Student: What is the target, and where is its site?

Tutor: It is a TusA family sulfurtransferase from Halobacteria. The site spans an acidic strand, a neighboring helix and both chain ends.

Student: Here is the target sequence: MTDVFNPDVTIDSRGATCPGPMMDLIGKVKTLDPGTVVELQTSERNSTTDVPEWLEKAGHDLLEIEERDGHWNIYLEVN

And the starting nanobody, numbered sequentially rather than by an antibody scheme: DVQLQASGGGSVQAGGSLRLSCVASQNISSFYNIGWYRQVPGSQRERVALIYSDRTRYAGSVEGRFTISRDNAKNSIYLQMNNLKPEDSAVYYCRAFRYSSYWGQGTQVTVSS

Computed backbone of the complex, before any changes:
């Protein structure tokens, strides 16, 4: 984590299998105000392609995908 | 097949200004974000500034002093660095991100007291 991103919300979906991380993201984003930075933690490689695709369709911004030891952190900004 | 060329580095005294430029070989709006990173010898590369959509984000250590901007017609991004401090001395890299990272060659910035 760098100090360029300070996530406002972290969604820990590690250990969930498809479609768990996507469902967690979609559900949480509905509750969030524009400008909110979200960190999604996922152990599913498919999230690294499915999340960017959904964000583009939904009109949100993908900020970063970071690979960590055993999972990915996906950062996005709600619009 | 994405190429990024960074330029504009140099030596300045503390309090001075520099403007870095980075020219991309592809349309810069095709990336999720583009930004500037820096690296001091012996340390990991750190994020300095990002630009995405109509928004920008900065590392806390440079906020208020650095400004990232872009010119889509020229496939270029810029980093205006004001009120430079010796701790800003580093090799600066531009990066374009879409699933993969594409890195420019570094440009050295040296700030002397």
């Amino acid at each position: 984590m760098t100090d360029v991103f300070n996530p406002d919300v972290t969604i820990d979906s590690r250990g969930a299998t498809c479609p768990g991380p996507m469902m967690d993201l979609i559900g949480k984003v509905k509750t969030l105000d524009p400008g909110t930075v979200v960190e999604l933690q996922t152990s599913e490689r498919n999230s690294t392609t499915d999340v960017p695709e959904w964000l583009e369709k939904a009109g949100h911004d993908l900020l970063e995908i970071e690979e960590r030891d055993g999972h990915w952190n996906i950062y996005l900004e709600v619009n | 097949d994405v190429q990024l060329q960074a330029s504009g580095g140099g030596s300045v005294q503390a309090g001075g200004s520099l403007r870095l430029s980075c020219v991309a070989s592809q349309n810069i709006s095709s990336f999720y974000n583009i930004g500037w990173y820096r690296q001091v010898p012996g340390s990991q590369r750190e994020r300095v500034a990002l630009i995405y959509s109509d928004r920008t984000r900065y590392a806390g250590s440079v906020e208020g002093r650095f400004t990232i901007s872009r010119d889509n017609a020229k496939n270029s991004i810029y980093l205006q660095m004001n009120n430079l401090k010796p701790e800003d001395s580093a090799v600066y890299y531009c990066r374009a991100f879409r699933y993969s990272s594409y890195w420019g060659q570094g440009t050295q910035v040296t700030v002397s007291s």

Tutor: All structures and outcomes here come from computation, not experiment. Each design is compared with the template, the best so far.

Student: What about the binder mutations S53→L/Y58→F? In CDR2, S53 hydrogen-bonds to target D61, and Y58 grazes target D3 and V4.

Tutor: Predicted affinity decreases, and no reliable pose emerges. Leucine cannot make serine's side-chain hydrogen bond, which may matter.

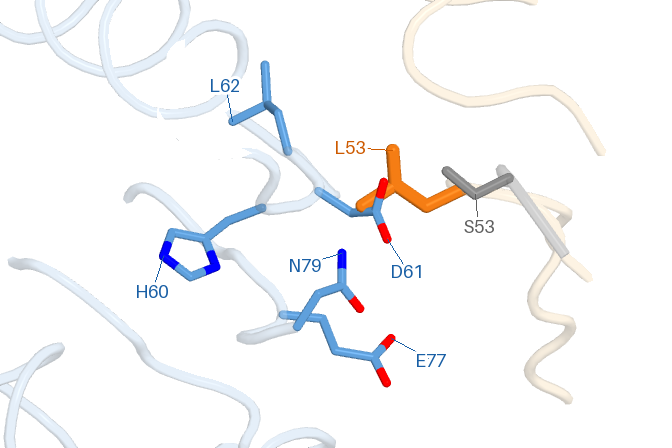
S53→L (old side chain gray, new orange) near target D61 and E77 (blue). Here and below, any dashes link polar atoms that lie close in one sampled model; only those that persist from model to model count as bonds in the text.

Student: And R57→L/F97→Y? R57 in CDR2 rests on target F5, and F97 in CDR3 on target L62 and E64.

Tutor: That is computed to be unfavorable. With the pose uncertain, neither mutation can be singled out.

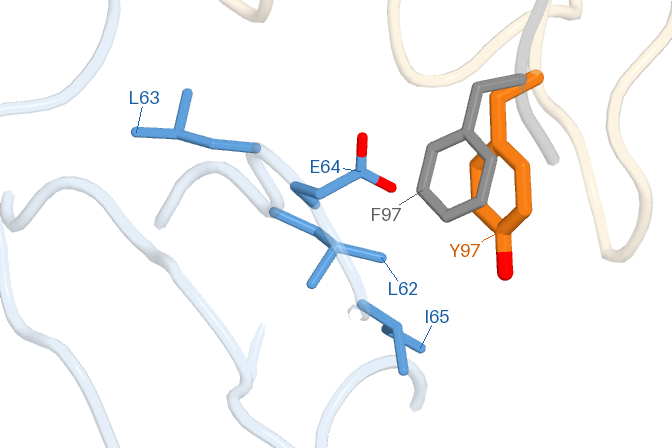
F97→Y beside target L62 and E64.

Student: Suppose R57→L/Y58→L changes the residues by target F5 and V4?

Tutor: Another predicted loss, without a dependable pose. Removing a positive charge may be costly against this acidic target.

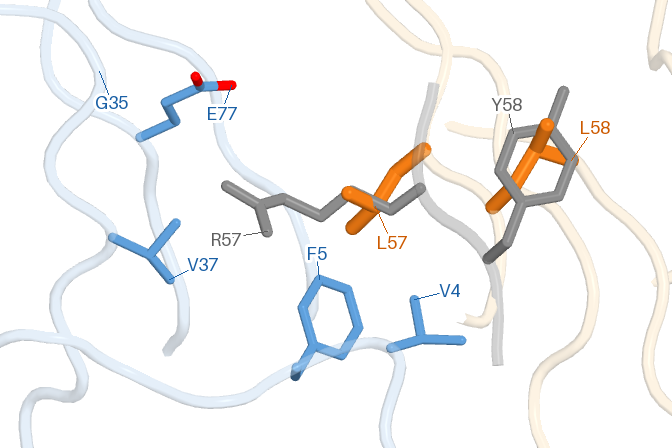
R57→L/Y58→L near target V4, F5 and E77.

Student: N33 in CDR1 hydrogen-bonds to the backbone of target L63. How does N33→D/F97→Y fare?

Tutor: It is predicted to bind more weakly. Its placement is unclear, but aspartate lacks asparagine's donor group and may be repelled by target E64.

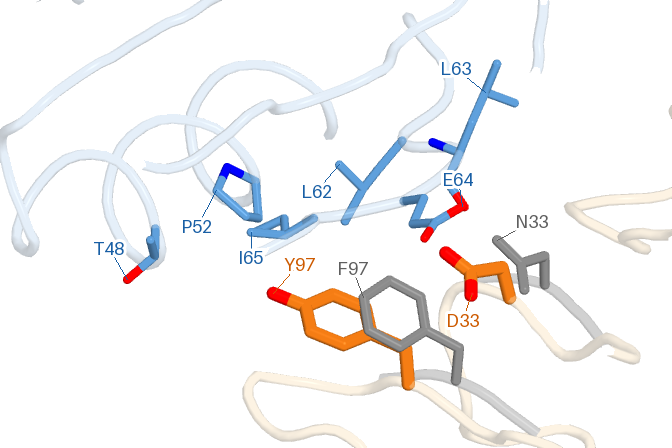
N33→D/F97→Y near target L62, L63 and E64.

Student: What of N33→G/R98→I, where R98 in CDR3 just brushes target E56?

Tutor: Predicted affinity falls, and the pose is unresolved. Glycine leaves no side chain for target L63, and a positive charge goes too; either could contribute.

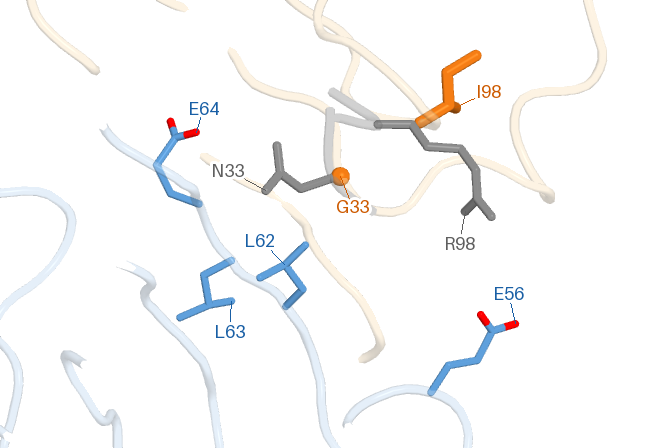
N33→G/R98→I near target E56 and L63.

Student: And N33→D/F97→I, both facing the target's L62–E64 strand?

Tutor: A predicted loss, with no firm pose. Both designs containing D33 lose, which casts suspicion on it without isolating it.

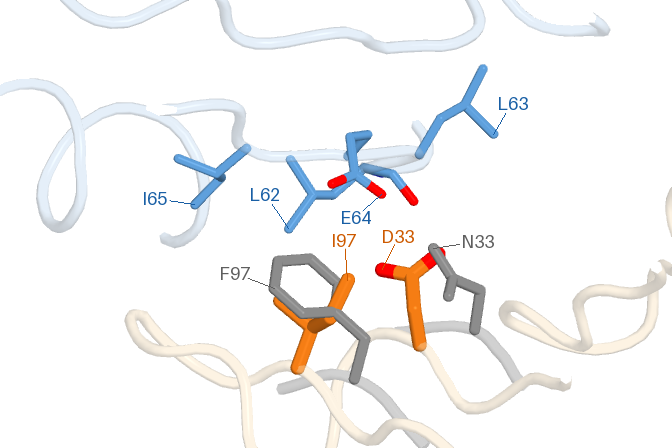
N33→D/F97→I beside target L62, L63 and E64.

Student: Y32 in CDR1 lies against target P52 and L62. What does Y32→L/Y58→N do?

Tutor: It is computed to be unfavorable. The geometry is uncertain, though leucine may cover that hydrophobic patch less well than a ring.

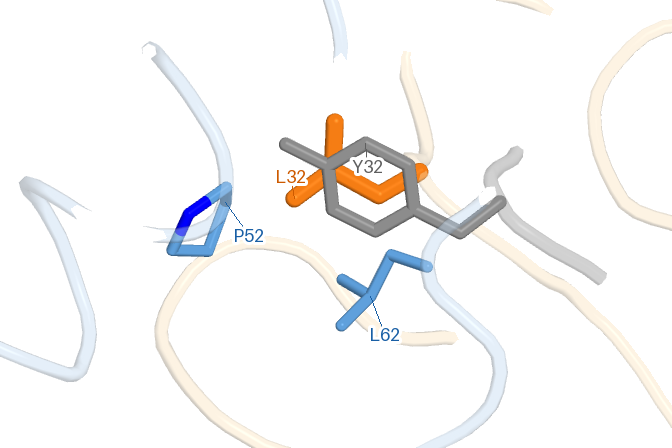
Y32→L near target P52 and L62.

Student: How about S53→R/R57→I, at the contacts with target D61 and F5?

Tutor: Predicted affinity decreases, and no convincing pose appears. Arginine might suit D61 in charge, yet be too long for serine's place.

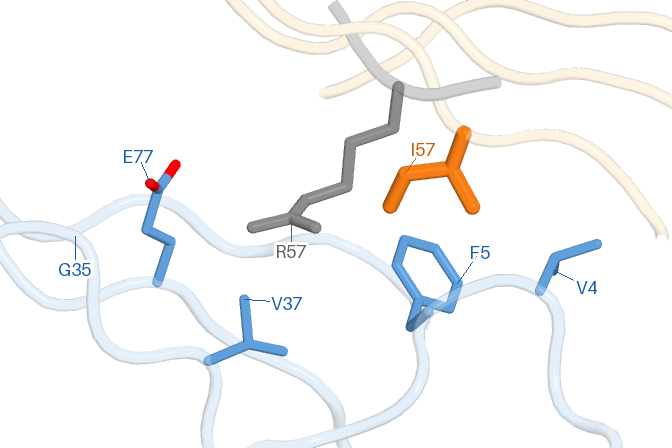
R57→I near target V4, F5 and E77.

Student: Binder Y58 and A59 only skim target D3 and V4. What happens with Y58→W/A59→S?

Tutor: Predicted affinity is about unchanged, and the template stays. That would fit peripheral positions, although the pose is doubtful.

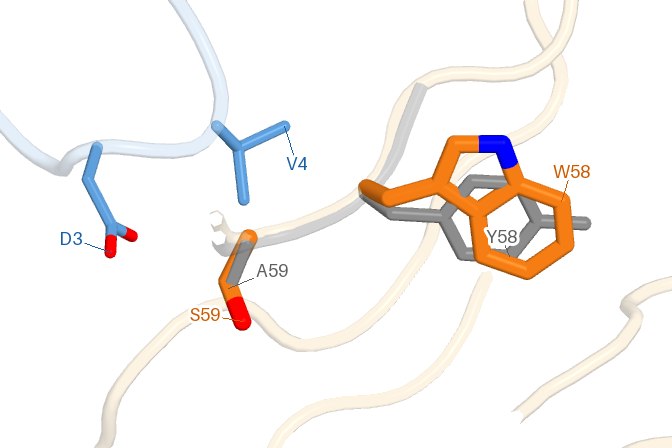
Y58→W/A59→S near target D3 and V4.

Student: R55 in CDR2 forms a salt bridge with target E77. And R55→H/A59→Y?

Tutor: This design is predicted to bind more weakly. There is no trustworthy pose, but histidine, shorter and mostly neutral, probably replaces that bridge poorly.

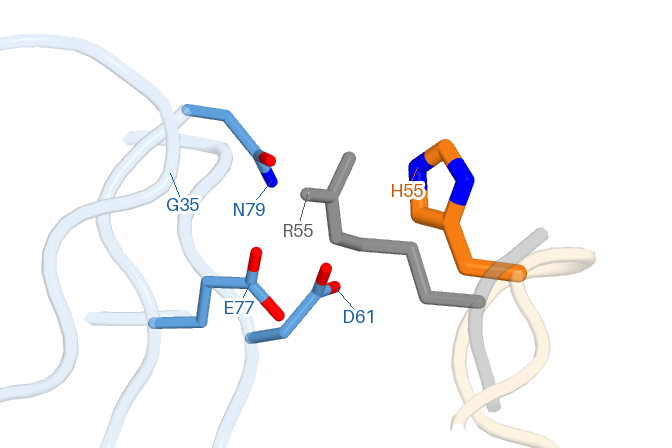
R55→H near target D61, E77 and N79.

Student: What about R57→Y/F97→L, over target F5 and the L62–E64 strand?

Tutor: A predicted loss, with placement unsettled. Every design replacing R57 has lost, though always with a second mutation.

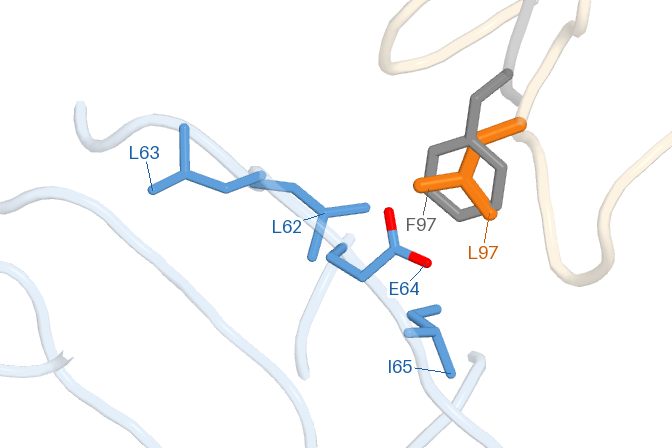
F97→L beside target L62 and E64.

Student: And Y32→L/A59→W, by target P52 and V4 respectively?

Tutor: The pair is computed to be unfavorable, again without a secure pose. Losing the ring is a plausible cause, but tryptophan's bulk could also contribute.

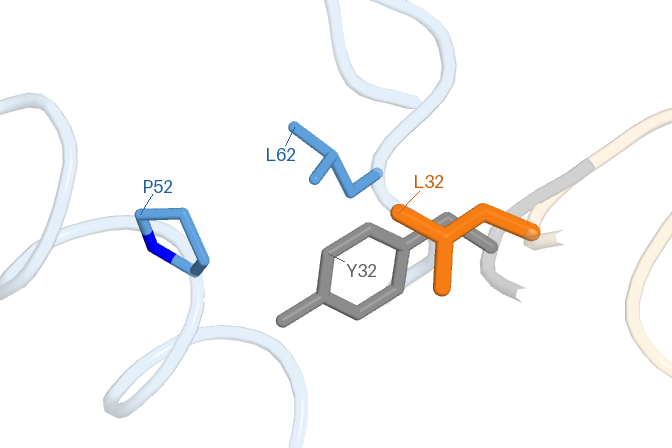
Y32→L beside target P52 and L62.

Student: Binder Y32 and F97 both touch target L62. What does Y32→F/F97→I do?

Tutor: It brings a large predicted gain and becomes the template. F32 keeps target P52 and L62 and adds E56, while I97 keeps L62 and E64. Binder N33 gains a hydrogen bond to the L62 backbone, though binder R47 loses its salt bridge to E66. The trimmed side chains may let the loops settle closer, but their shares cannot be separated.

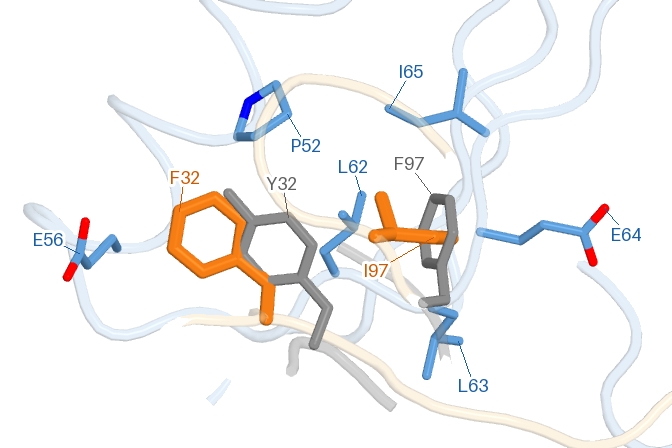
Y32→F/F97→I among target P52, E56, L62 and E64.

Student: Binder N33 now bonds to the backbone of target L62 and L63, and R55 pairs with target D61 and E77 and hydrogen-bonds to N79. What about N33→V/R55→K?

Tutor: Predicted affinity increases, making this the template. V33 packs against both leucines without those backbone bonds, and K55 retains arginine's partners. Hydrophobic contact apparently can serve at 33, while lysine preserves the charge at 55.

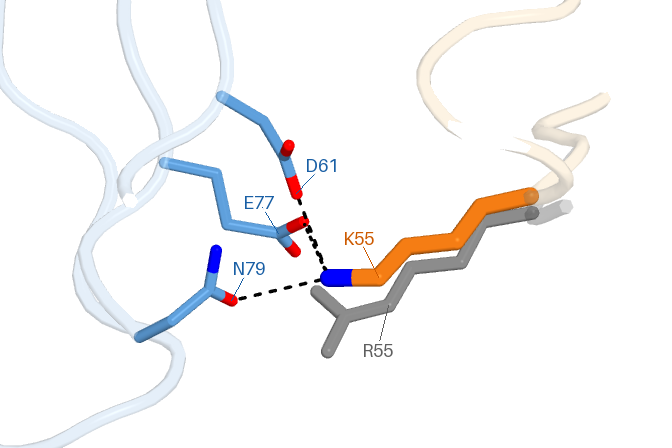
R55→K with target D61, E77 and N79.

Student: And K55→D/Y58→W, with K55 bridging those target acids and Y58 grazing V4?

Tutor: A large predicted loss, with no reliable pose. Aspartate probably repels D61 and E77; W58 seemed tolerated earlier, so charge reversal is the likelier cause.

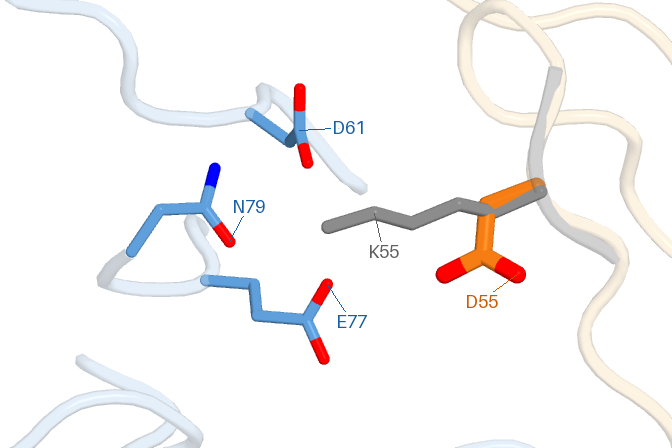
K55→D near target D61, E77 and N79.

Student: I34 in CDR1 has no consistent target contact, and I97 touches target E64 and I65. How does I34→L/I97→L fare?

Tutor: It is predicted to bind more tightly and is carried forward. L97 reaches target L62 as well, and binder R47 regains E66. Leucine may fit this strand better, though it lost alongside R57→Y earlier. L34 still makes no steady contact, so contacts cannot explain any part it plays.

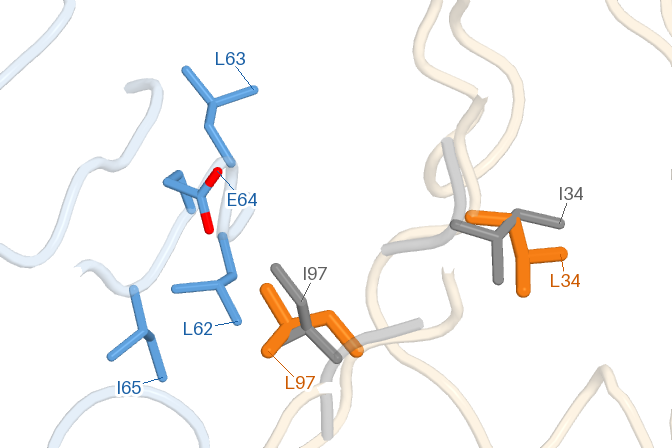
I34→L/I97→L with target L62, E64 and I65.

Student: L50 in CDR2 sits against target V4 and F5, and Y58 skims D3 and V4. What about L50→G/Y58→L?

Tutor: Predicted affinity decreases sharply. G50 loses both contacts, and L58 only grazes V4. Binder Y52 picks up F5 but gives up D61 and its hydrogen bond to E77, suggesting that the missing leucine disturbs its neighbors.

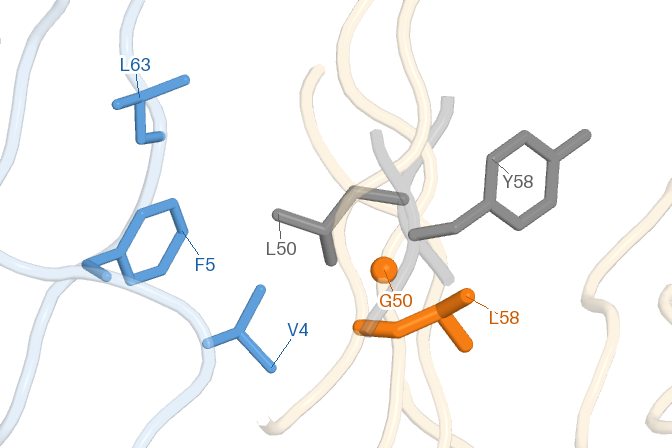
L50→G/Y58→L near target V4, F5 and L63.

Student: Y99 in CDR3 lies on target T49, P52 and E53, hydrogen-bonding to E53, while K55 holds D61, E77 and N79. And K55→Y/Y99→F?

Tutor: That is computed to be strongly unfavorable. Y55 hardly reaches D61 and N79, and F99 keeps its packing but lacks the hydroxyl for E53. Contacts with target M1 and T2 also disappear. The lost salt bridges and hydrogen bonds probably account for much of this.

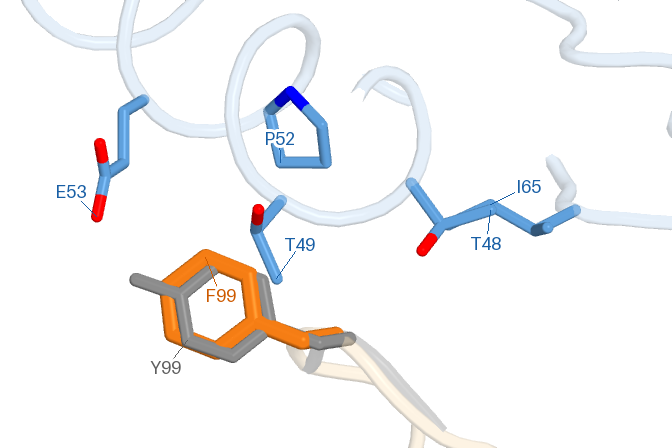
Y99→F against target T49, P52 and E53.

Student: What of F32→V/L50→F? F32 covers target P52, E56 and L62, and L50 covers V4 and F5.

Tutor: It is predicted to bind far more weakly, in a different pose. V32 touches target T49 and P52, while F50 moves to L62 and L63. Shrinking one side chain and enlarging the other may spoil the original fit.

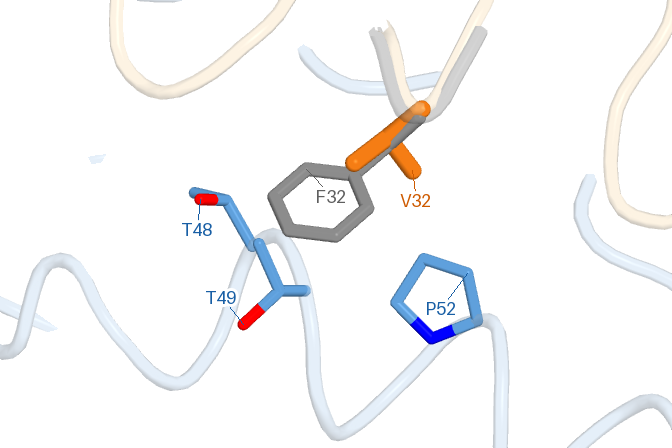
F32→V near target T48, T49 and P52, with the old binder overlaid on the new pose.

Student: Which design is best overall?

Tutor: The one carrying Y32→F/N33→V/I34→L/R55→K/F97→L, a large predicted gain over the start, with a confidently modelled interface. Its sequence is: DVQLQASGGGSVQAGGSLRLSCVASQNISSFFVLGWYRQVPGSQRERVALIYSDKTRYAGSVEGRFTISRDNAKNSIYLQMNNLKPEDSAVYYCRALRYSSYWGQGTQVTVSS

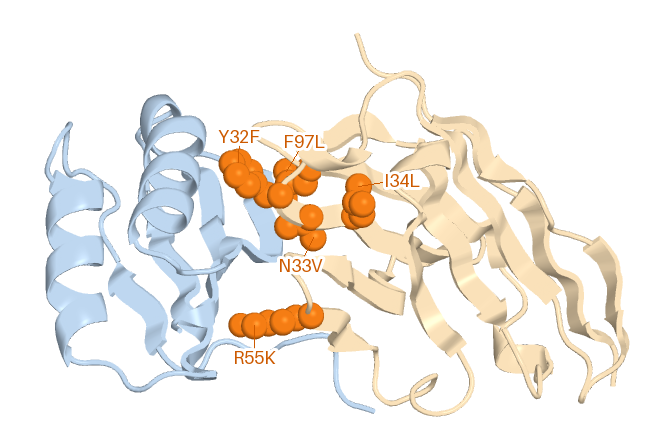
The final complex, with the target pale blue, the binder pale orange and the mutated side chains as orange spheres.

Student: So what does this target want from a binder?

Tutor: The predictions favor a hydrophobic center: binder F32 on target P52 and L62, V33 on L62 and L63, L97 along L62, E64 and I65, and L50 on V4 and F5.

Around it, they favor positive charges facing target acids: binder K55 at D61 and E77, R57 at E77, R47 at D3, E64 and E66, and R95 at E64. Binder hydroxyls add hydrogen bonds, from Y37 to E64, Y52 to E77, S53 to D61 and Y99 to E53.

They disfavor aspartate at binder 33 or 55, glycine at 33 or 50, losing the ring at 32, and removing the charge at 55 or 57. Because the mutations come in pairs, each preference remains an inference.